Scientist: A phenylalanine among acidic side chains marks this site on a Bacillus CDI immunity domain protein.

The target is: MNRILESQQIKESHFPITAFFNVLADSEFLEVIENLSKEVGTAINDVGCTFPCELEPDEESFEGIEFGVIDEEVIVDYPTFYYYLRIACDSYISDFPQYKEKIESLLKVIAQKYNIEEV

The starting 94-residue minibinder is: RRRRERRRERFLRRLQEAAAANGVEGADDLVIEENMSPSLARALFFALNKLDSLKDASKEEKEKAYREVVEALAAHREEKIAQVILRIFEKLLQ

The two are predicted to dock like this:
Amino acid sequence: MNRILESQQIKESHFPITAFFNVLADSEFLEVIENLSKEVGTAINDVGCTFPCELEPDEESFEGIEFGVIDEEVIVDYPTFYYYLRIACDSYISDFPQYKEKIESLLKVIAQKYNIEEV
Amino acid sequence: RRRRERRRERFLRRLQEAAAANGVEGADDLVIEENMSPSLARALFFALNKLDSLKDASKEEKEKAYREVVEALAAHREEKIAQVILRIFEKLLQ
Repeated sequence: MNRILESQQIKESHFPITAFFNVLADSEFLEVIENLSKEVGTAINDVGCTFPCELEPDEESFEGIEFGVIDEEVIVDYPTFYYYLRIACDSYISDFPQYKEKIESLLKVIAQKYNIEEV
Repeated sequence: RRRRERRRERFLRRLQEAAAANGVEGADDLVIEENMSPSLARALFFALNKLDSLKDASKEEKEKAYREVVEALAAHREEKIAQVILRIFEKLLQ
């Protein structure tokens, strides 16, 4: 069920981003990851993901990526986003190894976009 | 904030749709109050997503999910939203 374990959550305020990855259906996962690589957010169920480029002109700008669940939200920096993204993707690959190359390609695009050094 | 309001509206709409699909009354009167506690919000999130997972579920899976949701909502029994969700689960078990 959970792609991101409670023990992997760095702090309590990050619940919205771990919830986001944990509720994605297996059938939606690849499409959502591809959209994230293009800075296109998602509104699925009670969760949402918003990139700064998606803000309306009258909304206050922010740096990072916003994840929200109902009444709770957090803005994470790009390295923190990538930390959770990698965990979720590795879990998905464990269940669906046929998509490993596609997902690793998307992760590389994302890491390069945000200047994140791959480990 | 505007994105928070949209998430509130989507949650309420999903809950109202689930209530209507199961013949549960009282969902149209629901309001998400300002500054909902994180504890309540996370319990409601868990419960509604557990409900969504029960499409085509066996009776045993529904009973297990109901017990989990009762436990998750135990601290929030006085909340009208929680009561509506619990009634939806009770209808699914009939």

Colleague: All structures and binding effects here are computed predictions, not measurements.

Scientist: What does R14W+F45G do to the binder?

Colleague: It underperforms the start in silico. Binder Phe45, on helix 2, lies against target Phe15, Ala19, Val23, Val47 and Val69, a nonpolar patch that glycine leaves bare. Trp14, on helix 1, also loses arginine's salt bridge to target Asp46. Either loss could matter.

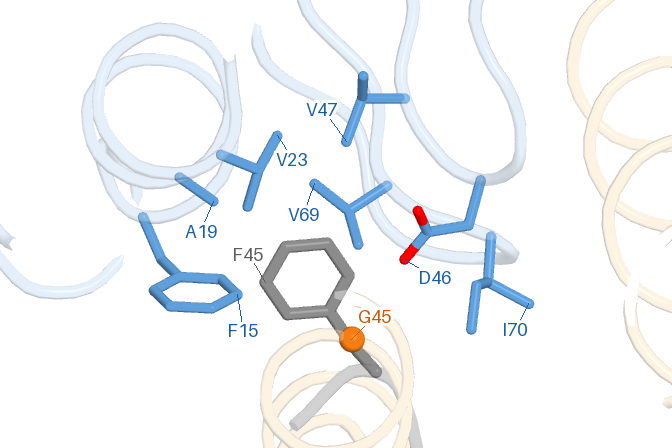
F45G beside target Phe15, Val23 and Val69, with the old side chain gray, the new one orange and target residues blue. Dashes in these pictures mark polar contacts in a single prediction; the text goes by what most predictions agree on, which may be fewer bonds.

Scientist: And R1S+R77P?

Colleague: This candidate outperforms the start in silico and becomes the current lead. Ser1 gives up a salt bridge to target Glu73, and binder loop position 77 has no stable contact either way, so the contacts don't explain the gain.

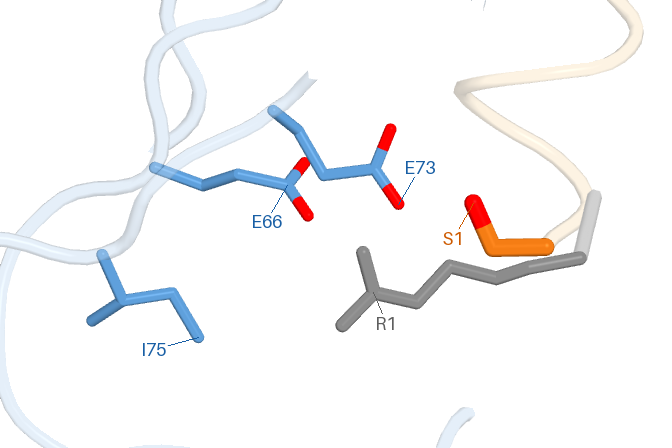
R1S near target Glu66 and Glu73.

Scientist: How about R2E+I32V+F45E+N49R?

Colleague: In silico, it underperforms the current lead. Glu2 loses a salt bridge to target Asp58 and sits near target Glu59, while Glu45 trades most of the ring's packing for a place beside target Asp46. Like charges probably repel at both spots, outweighing Arg49's new hydrogen bonds to target Asn2 and Asn22.

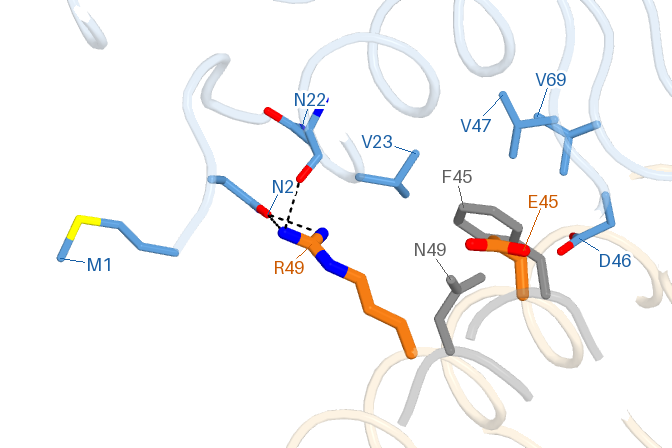
F45E and N49R with target Asn2, Asn22, Asp46 and Val69.

Scientist: What happens with R4Q+R7K+E33G?

Colleague: It underperforms badly in silico, and no reliable bound arrangement emerges. In the current lead, Arg4 pairs with target Asp71 and Glu73, while Arg7 reaches target Glu73 and the backbone of target Ile70. Glutamine lacks the charge and lysine offers fewer hydrogen bonds, though neither is tested alone.

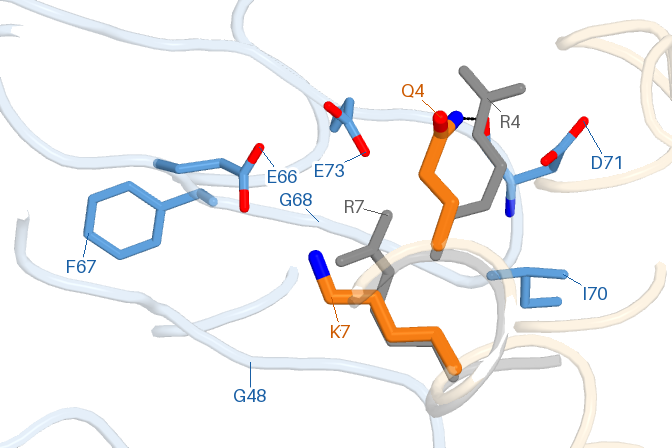
R7K and R4Q near target Ile70, Asp71 and Glu73.

Scientist: What of I32W+A41Q+R67E?

Colleague: It outperforms the current lead in silico and takes its place. Binder Ile32 and Ala41 only graze target Ile70. Now Trp32, in a loop, rests on target Ile70 and hydrogen-bonds to target Asp71, whose backbone also bonds to Gln41 on helix 2. These additions may help; Glu67 makes no lasting contact.

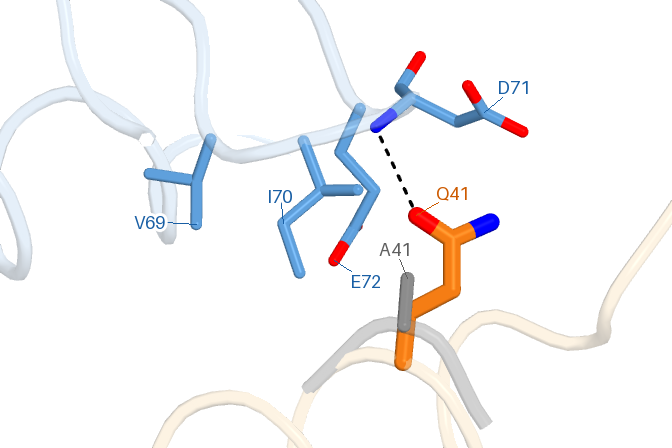
A41Q beside target Ile70 and Asp71.

Scientist: And P38K+Q41E+R42V?

Colleague: That combination underperforms in silico. Binder Arg42, on helix 2, bridges target Glu12 and Glu72, bonds to the Glu12 backbone and leans on target Phe15. Valine keeps only the Phe15 contact. Lys38 gains a salt bridge to target Glu72, but Glu41 puts a negative charge beside that same acid.

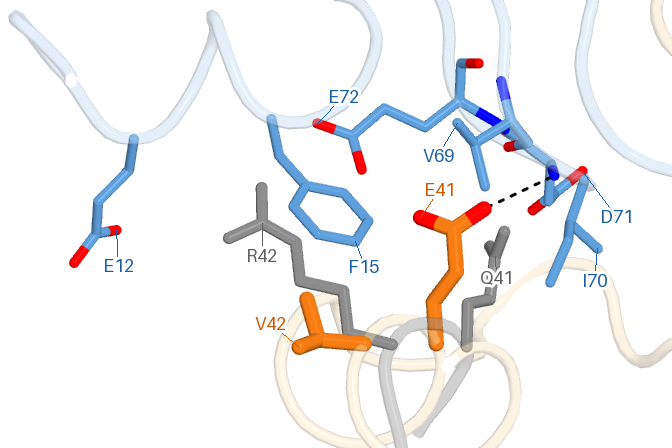
Q41E and R42V with target Glu12, Phe15 and Glu72.

Scientist: How does R14L+R42I fare?

Colleague: It underperforms by a wide margin in silico. Leu14 still touches target Asn45 and Ile42 still touches target Phe15, but the salt bridges to target Asp46, Glu12 and Glu72 vanish. Nonpolar contact apparently cannot substitute for them.

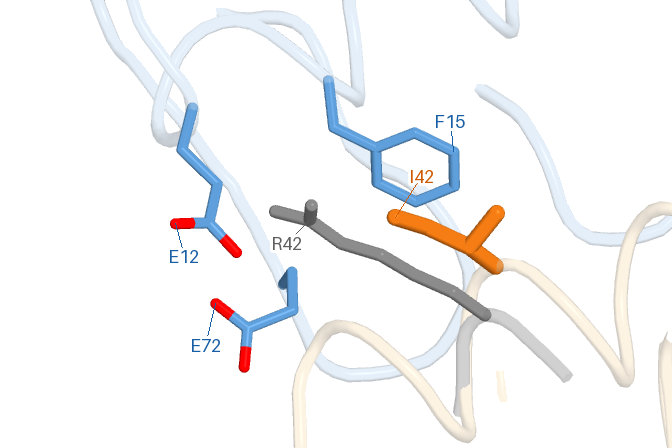
R42I near target Glu12, Phe15 and Glu72.

Scientist: What about R13L+W32I+Q41G+D56N?

Colleague: In silico this one outperforms, becoming the current lead. Ile32 and Gly41 surrender the hydrogen bonds to target Asp71, so those were evidently dispensable. Binder Met36 now nestles against that aspartate, while Leu13 and Asn56 stay off the interface. The contacts give no clear reason for the improvement.

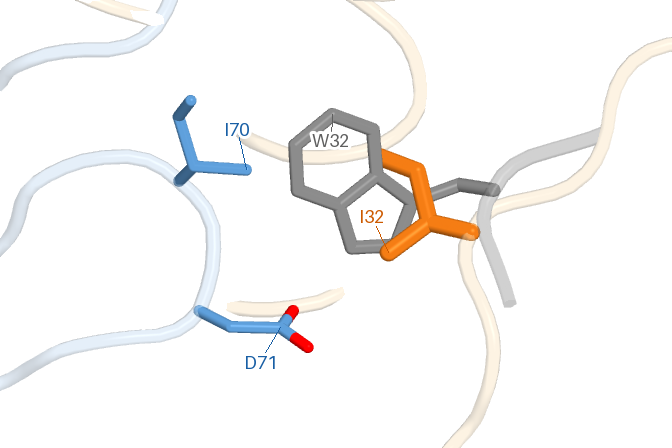
W32I beside target Ile70 and Asp71.

Scientist: And R7I+E33N+R42K?

Colleague: It underperforms heavily in silico, with no trustworthy placement on the target. Binder Arg7 had stretched across target Asp46, Val47 and Gly68 through Ile70, and paired with target Glu73. Isoleucine is short and uncharged, and Lys42 may not reproduce arginine's several bonds. Their shares can't be separated.

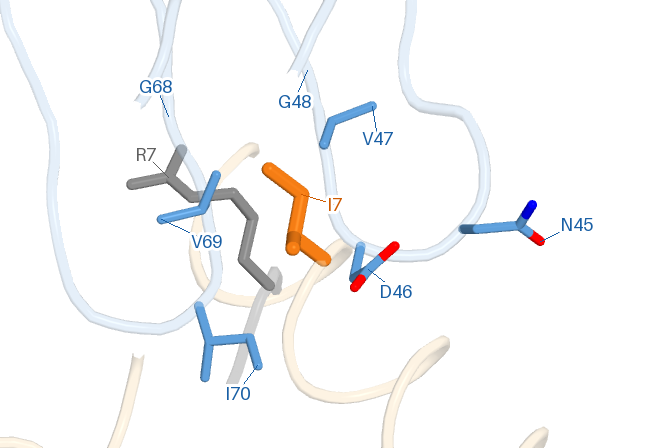
R7I near target Asp46, Gly68 and Ile70.

Scientist: What does R3K+R4I+R6K+R42D give?

Colleague: A candidate that underperforms in silico. On helix 1, Lys3 keeps the salt bridge to target Glu59 but drops the one to target Glu66, and Ile4 loses its pairing with target Glu73. Asp42 brings like charge near target Glu72. All three plausibly weaken the charge match.

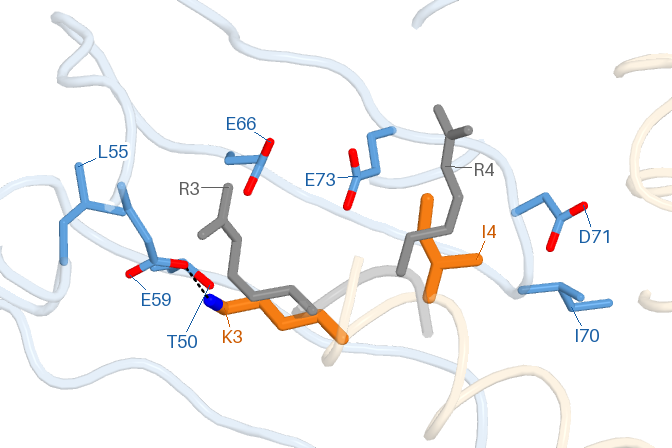
R3K and R4I with target Glu59, Glu66, Asp71 and Glu73.

Scientist: How about G41L+R42I?

Colleague: The pair underperforms the current lead in silico. Leu41 adds packing against target Phe15 and Glu72, which seems too little to repay the salt bridges lost with binder Arg42.

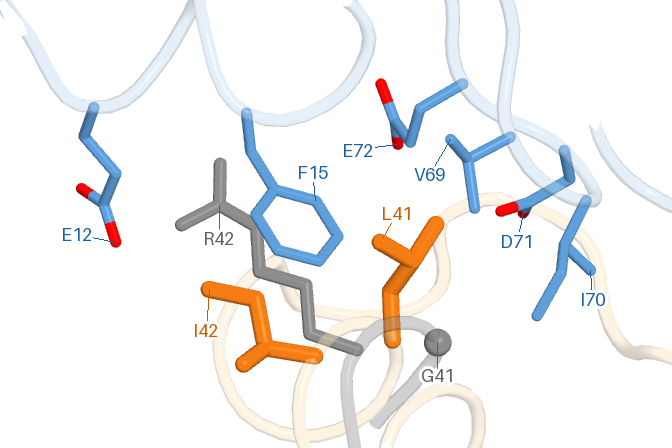
R42I and G41L near target Glu12, Phe15 and Glu72.

Scientist: And P38A+F45G+L48G+Y66F?

Colleague: In silico, it underperforms by a long way. Gly45 again uncovers the target's nonpolar patch, while the other replaced positions have little or no target contact. Two new glycines could also loosen binder helix 2.

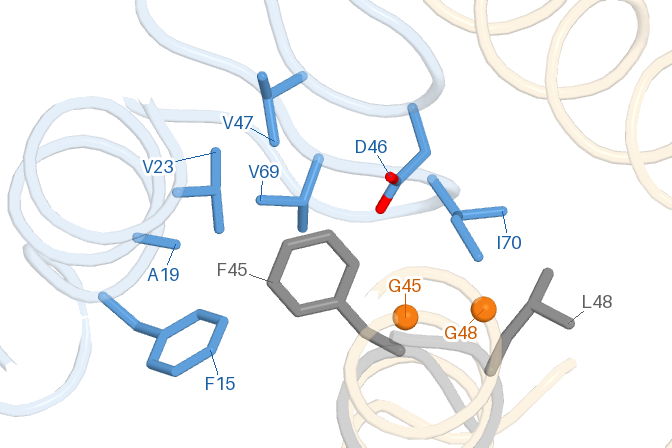
F45G and L48G with target Phe15, Ala19, Val23 and Val69.

Scientist: What follows from R10F+M36Y?

Colleague: It underperforms sharply in silico. Phe10, on helix 1, still touches target Asn45 but cannot make arginine's hydrogen bond. Flexible binder Met36 had fitted against target Ile70 and Asp71, whereas tyrosine only brushes Asp71. Both probably contribute.

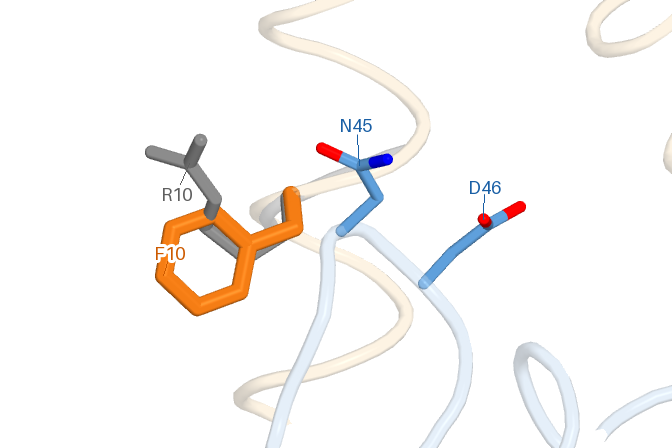
R10F beside target Asn45 and Asp46.

Scientist: And R8K+F11I?

Colleague: This too underperforms in silico. Lys8 preserves the salt bridge to target Asp71, and Ile11 still meets target Asp46 and Ile70. However, binder Arg7 loses packing on target Val69, Ile70 and Glu73, suggesting that helix 1 sits differently.

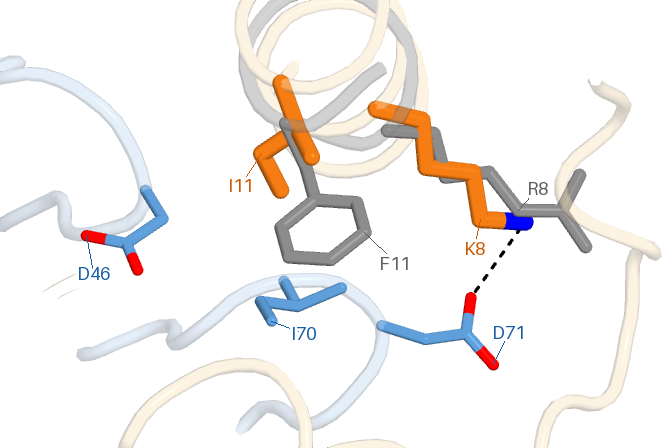
F11I and R8K with target Asp46, Ile70 and Asp71.

Scientist: How does R10E+P38V+R42L+N49Q compare?

Colleague: It greatly underperforms in silico. Glu10 loses the hydrogen bond to target Asn45 and lies against acidic target Asp46. Val38 and Leu42 both touch target Glu12, but neither can balance its charge as Arg42 did.

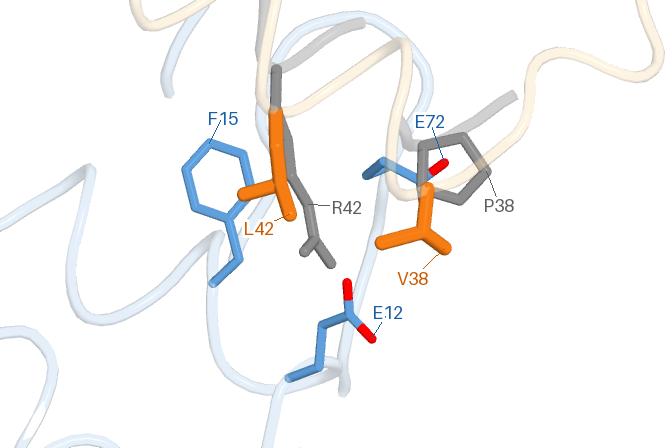
R42L and P38V near target Glu12, Phe15 and Glu72.

Scientist: What about R14L+V24I+R42V+E90K?

Colleague: It underperforms in silico, and the gap is large. Leu14 and Val42 forfeit the salt bridges to target Asp46, Glu12 and Glu72, while Ile24 and Lys90 lie off the interface. This echoes the earlier loss of both arginines.

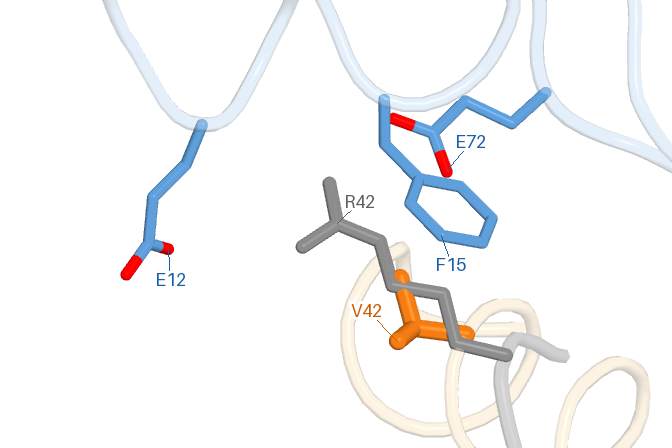
R42V beside target Glu12, Phe15 and Glu72.

Scientist: Which design is best overall?

Colleague: The current lead, which far outperforms the start in silico and has a confidently predicted interface. It carries R1S+R13L+A41G+D56N+R67E+R77P, with position 32 back to isoleucine.

Its sequence is: SRRRERRRERFLLRLQEAAAANGVEGADDLVIEENMSPSLGRALFFALNKLDSLKNASKEEKEKAYEEVVEALAAHPEEKIAQVILRIFEKLLQ

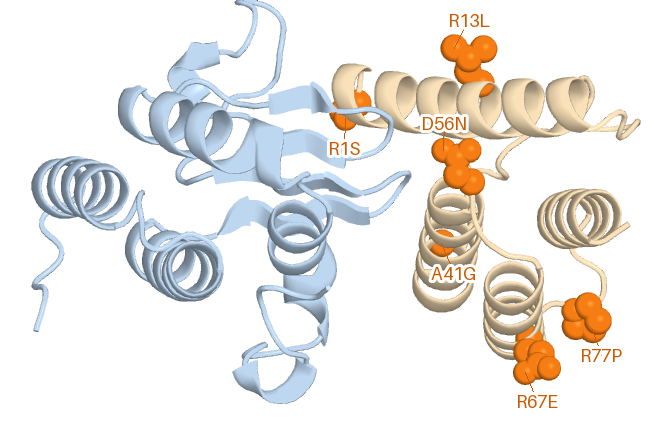
The final complex, with the target pale blue, the binder pale orange and side chains that differ from the start as orange spheres.

Scientist: So what does this target want from a binder?

Colleague: The predictions favor a nonpolar anchor surrounded by arginines. Binder Phe45 covers the patch around target Phe15, and binder Arg42 spans target Glu12 and Glu72. On helix 1, Arg3, Arg4, Arg7, Arg8 and Arg14 pair with target acids, and Arg10 hydrogen-bonds to target Asn45. Binder Phe11 and Met36 supply packing on target Ile70.

They disfavor glycine or glutamate at binder position 45, acids facing the target's acids, and nonpolar replacements for the bridging arginines. Every candidate replacing Arg42 underperforms in silico, even with lysine. Because replacements always come in groups, each position's role remains an inference.